# Tuning a nanobody against a SnoaL-like domain

A phenylalanine on a helix is the only aromatic residue in this binding site. Leucines, valines and prolines make up much of the rest, and a neighbouring loop contributes an arginine. The target is a SnoaL-like domain-containing protein from Nocardioidaceae, and the binder is a 118-residue nanobody.

Target sequence: MQRTGVTADLEGFDQVYRHHVDRVVDGDLPAVLSDMADGSVPQVFVGVETPRGAVDGFDIRSVSLDGDRAVGECVYTTAGASIGLRSGWSHDGSTWKADRLENFQP

Starting nanobody: QVQLVESGGGLVQPGGSLRLSCAASGFTFSDAVMNWYRQVPGQGLEWVTSIDTDGYATYADSVKGRFTVSRDNPKSTVSLQMNSLKPEDTGVYYCMAYDEDYALILHWGQGTQVTVSS

Predicted structure:
């Protein structure tokens, strides 16, 4: 019974994902990359287009949560182009980290 | 095809120095922003330094004054001189490049290990 009576109060993924999106919009690449899980870089970026520079807008299309896994989908608008990014996240017991990225067509 | 290959890592004592190098091919090096990141065990990926197409360098607060990034466009290389090394500098150091005007894809090297310990 050592684990009963104590429930980890996980930070809501909606807030974590919105903060992540805000940092992408701000163009703060170091902060965005700090959200990546240990060992996921560089492989997670292979073949994935990411927004850069002045992001003119964003549209969060989906946020879903299943236990310690989550998925966020956002479309970013940059210089007249749209980039759909779907990211997969896991909770490591302390925080949410992204370990999967893929593009989708908006 | 784009390749970035890091070298120069190793084991060094606290207070020591190392010089990392990143050899690039498969793209127009002079058009790229070059970056160093490090993966610290248990802490995730940390930005270390960037050097833009004009040679302007920026640094993380934790390495300012100790690390110097430089680029050699004719040789398509970026280097990182690391002085006064500390145990907290231990990690895998990655070279990363993107084209400043067409920055939709990040190119990464495979990394080189730096270990600072007595």
């Amino acid at each position: 019974m050592q684990r009963t009576g104590v429930t980890a109060d996980l930070e809501g993924f909606d807030q974590v994902y919105r903060h992540h999106v805000d940092r992408v919009v701000d163009g703060d690449l170091p902060a965005v990359l700090s959200d990546m899980a240990d060992g996921s870089v560089p492989q997670v970026f292979v073949g994935v287009e990411t927004p850069r520079g002045a992001v003119d807008g964003f549209d969060i299309r989906s946020v879903s949560l299943d236990g310690d896994r989550a998925v966020g989908e956002c479309v970013y608008t940059t210089a007249g182009a749209s980039i759909g990014l779907r990211s997969g996240w896991s909770h490591d017991g302390s925080t949410w980290k992204a370990d999967r990225l893929e593009n989708f067509q908006p | 095809q784009v390749q970035l290959v890091e070298s120069g890592g190793g084991l060094v004592q606290p207070g020591g120095s190392l010089r990392l190098s990143c050899a690039a091919s498969g793209f127009t090096f002079s058009d790229a922003v070059m970056n160093w990141y490090r993966q610290v065990p248990g802490q995730g990926l940390e930005w270390v330094t960037s050097i833009d197409t004009d040679g302007y360098a920026t640094y993380a607060d934790s390495v300012k004054g100790r690390f110097t990034v430089s680029r050699d466009n004719p040789k398509s290389t970026v280097s990182l001189q690391m002085n006064s090394l500390k145990p907290e500098d231990t990690g895998v150091y990655y070279c990363m490049a993107y084209d400043e005007d067409y920055a939709l894809i990040l190119h990464w090297g495979q990394g080189t290990q730096v270990t600072v310990s007595s």

Numbering runs sequentially along each chain and follows no antibody scheme. Every structure and every effect on binding here comes from a computer prediction, and none has been measured.

At the start, the nanobody's framework covers much of the hydrophobic patch. Its Y37, L45, W47, Y94 and W108 together meet target P30, L33, V41, P42 and F45. In CDR3, the third binding loop, L106 lies against target L29 and F45, while Y98, A103, L104 and I105 line the target loop from E49 to R52.

Each round modifies the parent sequence, meaning the best design so far, and is compared with it.

## Round 1: A103K and I105P

With A103K and I105P, the nanobody is predicted to bind more weakly. In the parent sequence, A103 touches target R52 and I105 touches target E49. The variant has no reliable bound structure, so any explanation is an inference. Lysine may be repelled by the arginine, and proline may constrain CDR3 awkwardly.

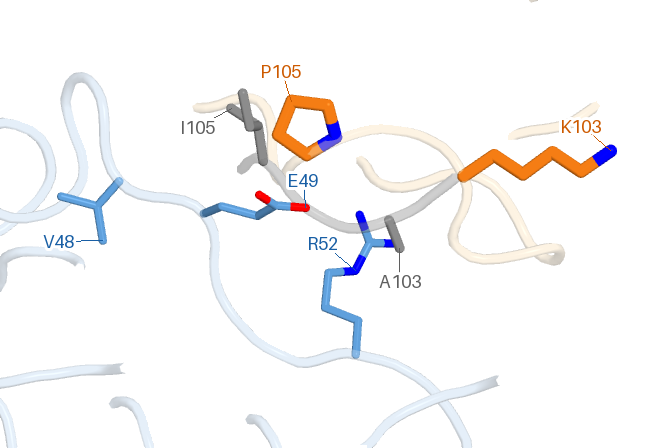
I105P and A103K near target V48, E49 and R52, with old side chains gray, new ones orange and target residues blue. Throughout, dashed lines are the polar contacts of just the one model drawn; the discussion ignores those that don't recur across predictions.

## Round 2: Y98W and A103S

Y98W plus A103S also gives weaker predicted binding. Both original residues rest against target R52, and the substitutions bring a larger ring and a small polar group to those positions. The variant cannot be placed with confidence, so its contacts offer no explanation.

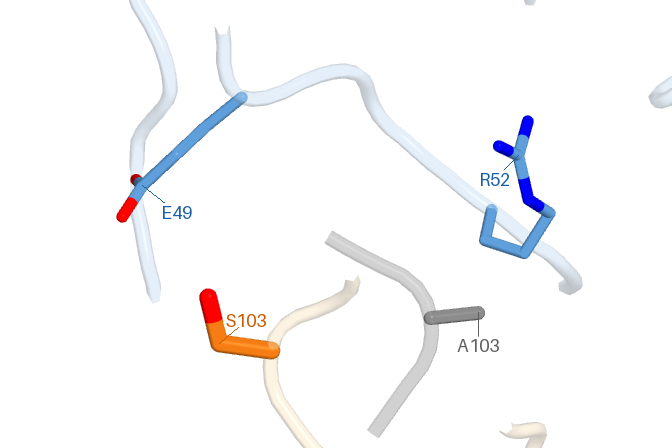
A103S near target E49 and R52, overlaid on the parent's pose.

## Round 3: L104N and L106A

The L104N and L106A variant is expected to bind more weakly, and its position on the target is uncertain. Binder L104 touches target E49 and makes a backbone hydrogen bond with T50, while binder L106 covers target L29 and F45. Exchanging these leucines for a polar amide and a methyl group plausibly gives up hydrophobic packing.

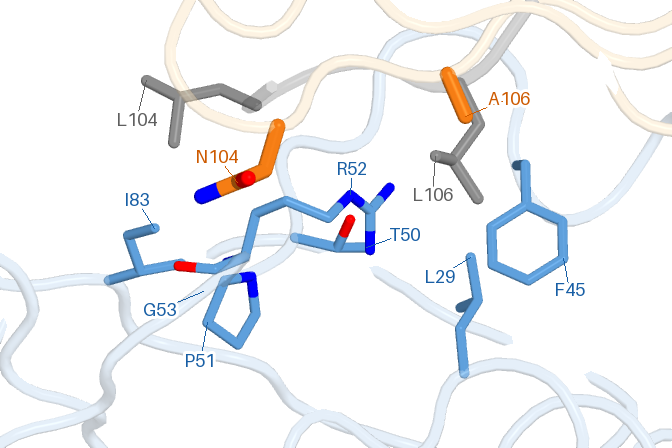
L104N and L106A on the parent's pose, with target L29, F45, T50 and R52.

## Round 4: Y98F, L104I and L106H

Predicted binding weakens when Y98F, L104I and L106H are combined. The first removes a hydroxyl from the ring beside target R52, and the second moves a side-chain branch near E49. The third puts a polar ring where leucine meets target L29 and F45. That looks like the poorest chemical match, but no dependable structure confirms it.

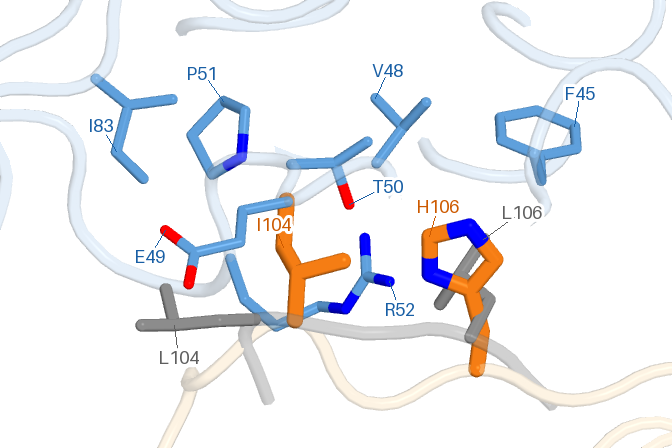
L104I and L106H on the parent's pose, near target F45, E49 and T50.

## Round 5: M96Y and L106T

M96Y with L106T is predicted to bind more weakly. Binder M96 only grazes target L29, and a rigid tyrosine may not fit in its place. Threonine at 106 offers target L29 and F45 less hydrocarbon than leucine does. The new contacts remain unresolved.

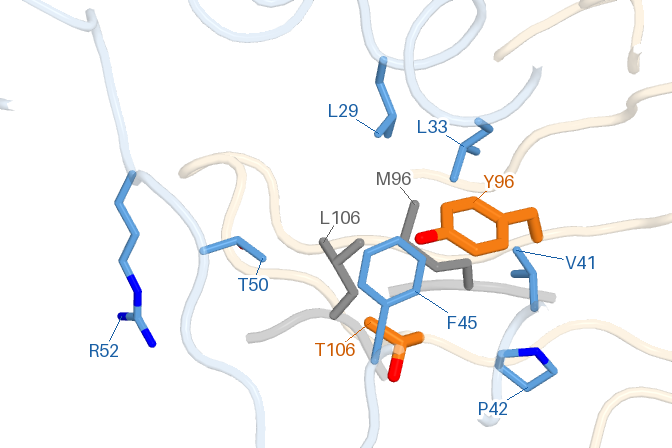
L106T and M96Y with target L29, L33, V41, P42 and F45.

## Round 6: Y98L and L104A

Making Y98L and L104A together lowers the predicted affinity. Both side chains shrink, one beside target R52 and the other beside E49. Reduced coverage of that loop is a reasonable guess, although no convincing complex emerges.

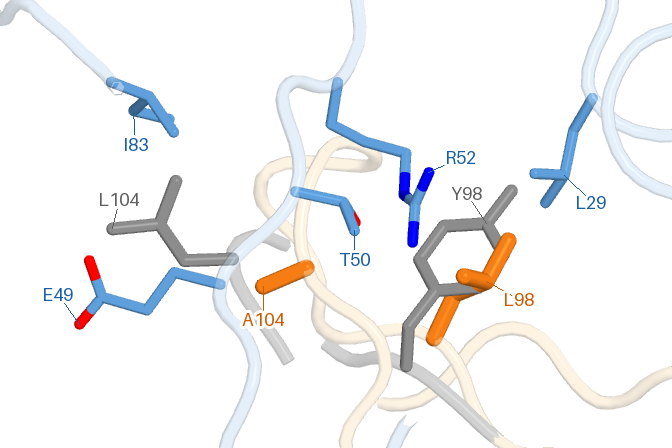
L104A and Y98L overlaid on the parent's pose, near target L29, E49 and R52.

## Round 7: Y98H, A103S and L106P

The combination of Y98H, A103S and L106P is computed to bind more weakly, with no clear binding geometry. It alters the residues against target R52 as well as the leucine on L29 and F45. Proline has less reach than leucine and restricts the backbone, but its effect is not isolated here.

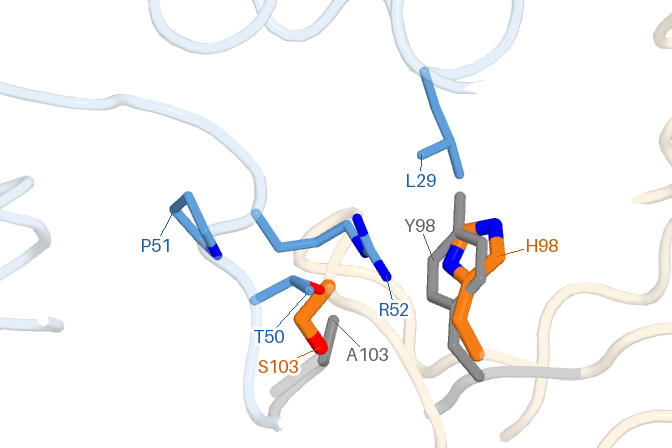
A103S and Y98H on the parent's pose, beside target L29, T50, P51 and R52.

## Round 8: L104V, I105L and L106P

Weaker binding is predicted for L104V, I105L and L106P. The original stretch spans target E49, T50, L29 and F45, whereas the variant finds no well-defined placement. All the replacements are nonpolar, which suggests that shape and backbone geometry matter as well as hydrophobicity.

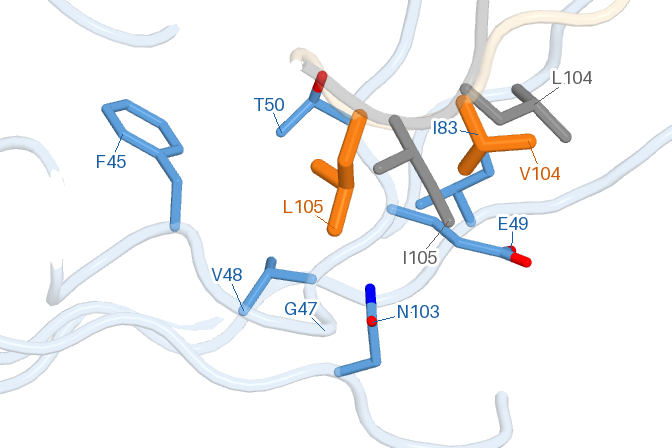
L104V and I105L on the parent's pose, with target F45, V48, E49 and T50.

## Round 9: Y98N and A103R

A nanobody carrying Y98N and A103R is expected to bind more weakly. Target R52 loses an aromatic neighbour and is offered another positive charge. Either change could hurt, and the modelled complex is too uncertain to separate them.

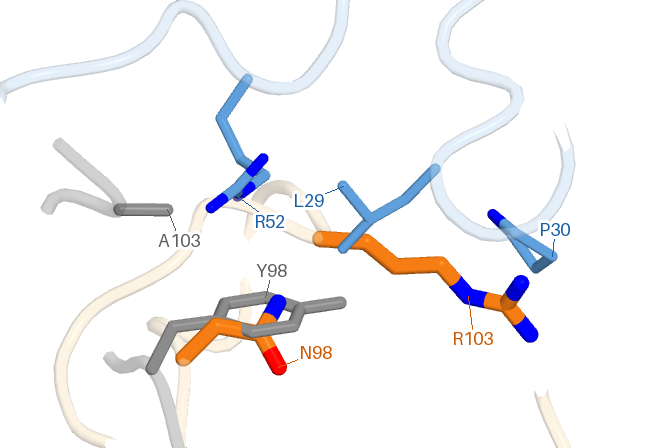
A103R and Y98N overlaid on the parent's pose, near target L29, P30 and R52.

## Round 10: M96F and L104Y

M96F paired with L104Y weakens predicted binding. Aromatic rings replace the methionine that brushes target L29 and the leucine beside E49 and T50. With no trustworthy structure, the loss cannot be assigned to either ring. The starting design is still the parent sequence.

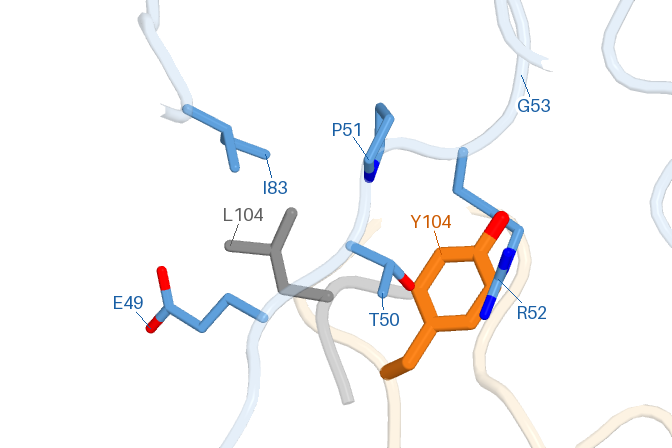
L104Y on the parent's pose, beside target E49, T50, P51 and R52.

## Round 11: M96R, L104P and I105L

With M96R, L104P and I105L, the prediction is again for weaker binding, and the placement is unreliable. Arginine brings a charge near target L29, and I105L reshapes the residue touching E49. Proline has no backbone NH, which could disturb the pairing between binder position 104 and target T50.

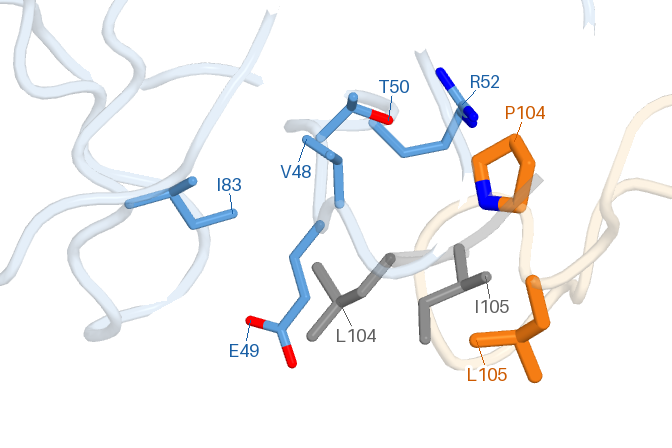
L104P and I105L on the parent's pose, near target V48, E49, T50 and R52.

## Round 12: Y98H, L104Y and L106M

With Y98H, L104Y and L106M, the nanobody is predicted to bind more tightly, and it becomes the parent sequence. Whereas L104 touches target E49, Y104 lies among V24, G27, L29 and P51. It hydrogen bonds to the backbone of target V24 and keeps a backbone bond to T50. Tyrosine suits such a spot because its ring can cover nonpolar side chains while its hydroxyl reaches a polar backbone group.

Binder M106 retains the contacts with target L29 and F45, and position 98 switches from target R52 to L29. Binder A103 leaves R52, while Y102 settles against target R52 and G53. Framework Q39 also gains a hydrogen bond to the backbone of target G39.

Both Y98H and L104Y appear in earlier losing combinations, so the gain belongs to this set as a whole.

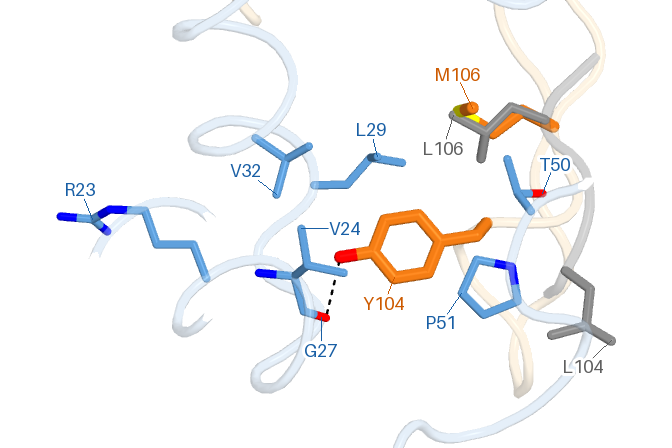
L104Y and L106M among target V24, G27, L29, T50 and P51, with the earlier binder laid onto the new pose.

## Round 13: A103R and Y104I

A103R with Y104I is predicted to bind far more weakly than the new parent sequence, and it has no credible bound arrangement. Isoleucine cannot reproduce the tyrosine's reach or its side-chain hydrogen bond to target V24. Arginine also adds bulk and charge where alanine only skims target L29, so both may contribute.

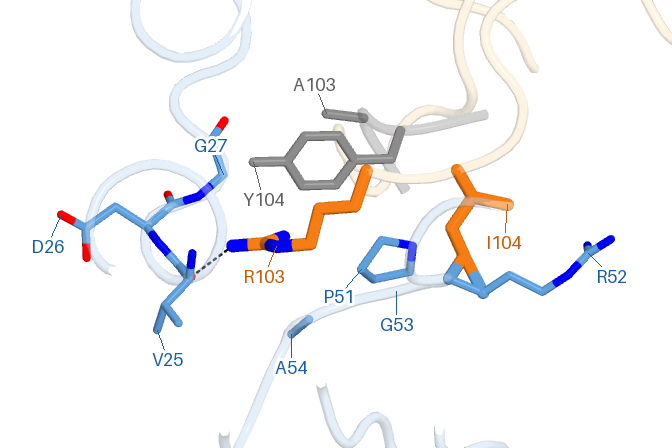
Y104I and A103R near target D26, G27, P51 and R52.

## Round 14: Y102F and Y104F

Removing hydroxyls through Y102F and Y104F gives weaker predicted binding. Binder F102 keeps the contacts with target R52 and G53. F104 stays against target V24, G27 and L29 and keeps the T50 bond, but it trades P51 for V32 and loses the hydrogen bond to V24.

That missing bond is a likely cause, though not an isolated one. A backbone hydrogen bond from framework G42 to target D38 disappears too.

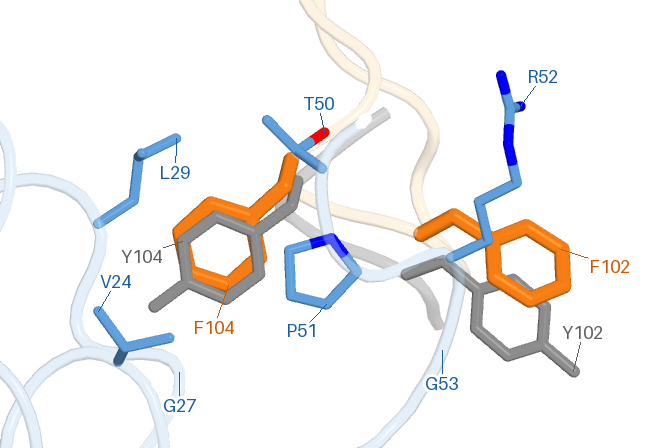
Y104F and Y102F with target V24, G27, L29, R52 and G53.

## Round 15: Y102E and A103I

The Y102E and A103I variant is predicted to bind far more tightly, and both substitutions are carried forward. Binder E102 gives up target G53 but stays against R52 and forms a salt bridge with it. I103 rests on target G27, whereas alanine hardly reaches L29. Glycine leaves its backbone exposed, so a larger side chain can approach closely.

Elsewhere, binder Y37 gains target P30 and M106 gains L33, while Y104 loses G27. Charge pairing and fuller packing could both explain the improvement.

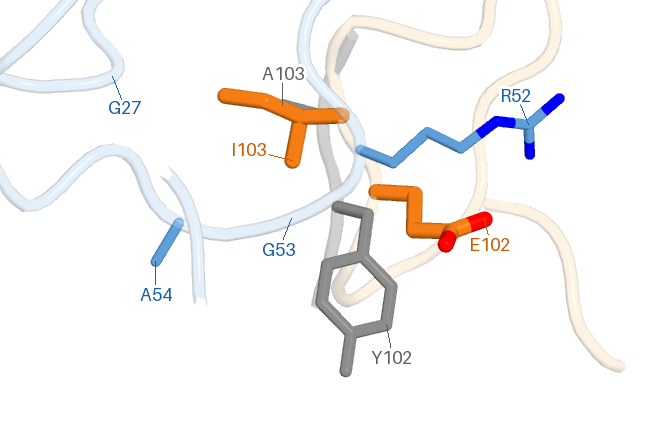
Y102E and A103I beside target G27, R52, G53 and A54.

## Round 16: Y104L and M106L

Restoring the original leucines with Y104L and M106L sharply weakens predicted binding. In the parent sequence, Y104 bonds to target V24 and packs with L29 and P51, while M106 spans target L29, L33 and F45. Leucine lacks tyrosine's ring and hydroxyl, and it is less flexible than methionine. Either difference may matter, but the variant's contacts cannot be established.

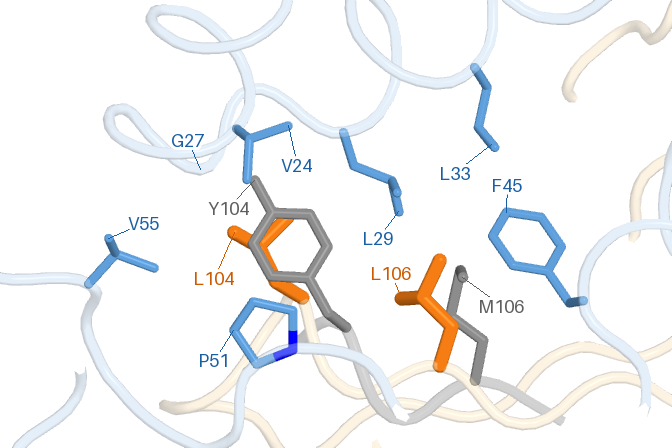
Y104L and M106L among target V24, L29, L33, F45 and P51.

## Round 17: D52N and I105V

Tighter binding is predicted for D52N with I105V, making this the parent sequence. Binder position 52, in CDR2, has no stable target contact as either aspartate or asparagine. Position 105, by now against target R52, keeps that contact with a smaller side chain. Binder Y104 gains target V32, which may reflect a subtle settling of CDR3, but the contacts do not clearly explain the gain.

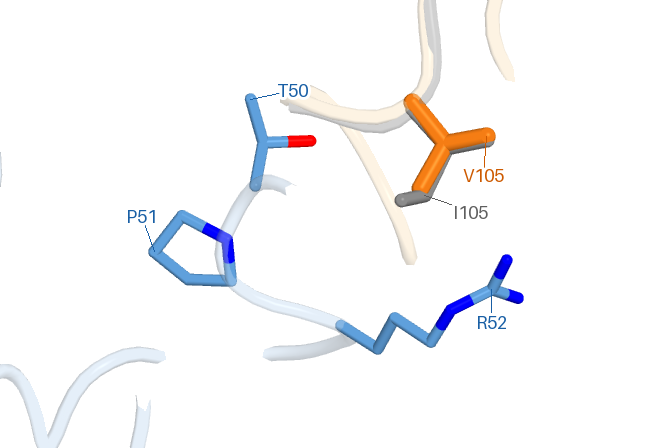
I105V beside target T50, P51 and R52.

## Round 18: I103Y and V105S

I103Y together with V105S is expected to bind far more weakly, so neither is kept. Binder Y103 still touches target G27, but S105 loses valine's contact with R52. Binder Y104 also loses target V32, while M96 gains L29.

Binder E102, which only packs against target R52 in the current parent sequence, exchanges that packing for a salt bridge. Charge pairing therefore seems insufficient by itself, and nonpolar contact along the arginine may matter. The extra bulk at 103 could also contribute.

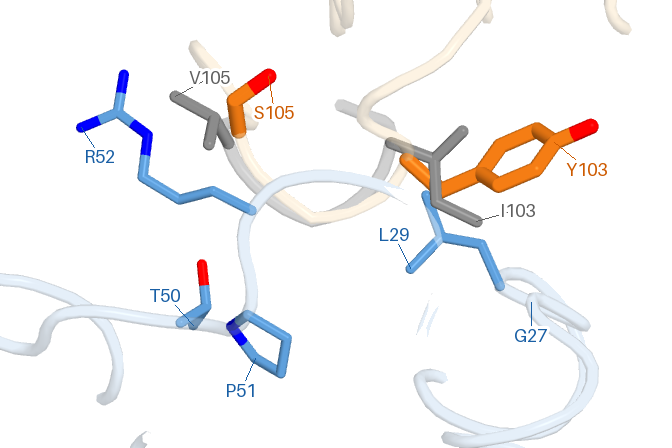
I103Y and V105S near target G27, L29, T50 and R52.

## The resulting design

The best design comes from round 17 and is predicted to bind far more tightly than the start. It carries D52N, Y98H, Y102E, A103I, L104Y, I105V and L106M.

Final nanobody: QVQLVESGGGLVQPGGSLRLSCAASGFTFSDAVMNWYRQVPGQGLEWVTSINTDGYATYADSVKGRFTVSRDNPKSTVSLQMNSLKPEDTGVYYCMAHDEDEIYVMHWGQGTQVTVSS

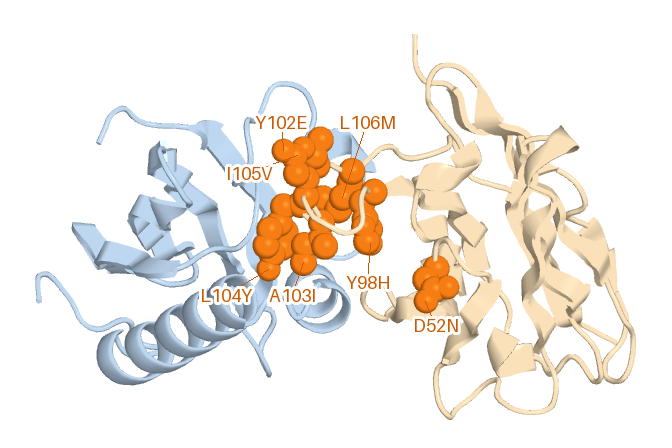
The whole final complex, with the target pale blue, the binder pale orange and side chains that differ from the start as orange spheres.

## What this target wants from a binder

The predictions favor a hydrophobic framework face over the target's helices, with binder Y37, L45, W47, Y94 and W108 covering target P30, L33, V41 and P42. Binder Q39 and G44 add hydrogen bonds to the target loop at D38 and G39. These framework positions are never varied, so their role is inferred from contacts alone.

In CDR3, the predictions favor tyrosine at 104, where it packs among target V24, L29, V32 and P51 and hydrogen bonds to V24 and T50. They pair it with a flexible, nonpolar methionine at 106 over target L29, L33 and F45. Glutamate at 102 and a compact hydrophobic residue at 105 suit target R52, while isoleucine at 103 covers G27. Binder H98 and N52 make no steady contact in the final complex, so their value is unclear.

The combinations to avoid, by these predictions, include those with a positive charge at 103, proline at 104 to 106, serine at 105, a small or polar residue at 106, or an aromatic or arginine at 96. Once Y104 is in place, every variant that replaces it is predicted to bind more weakly. Each round changes several residues, so these preferences are best supported as a set.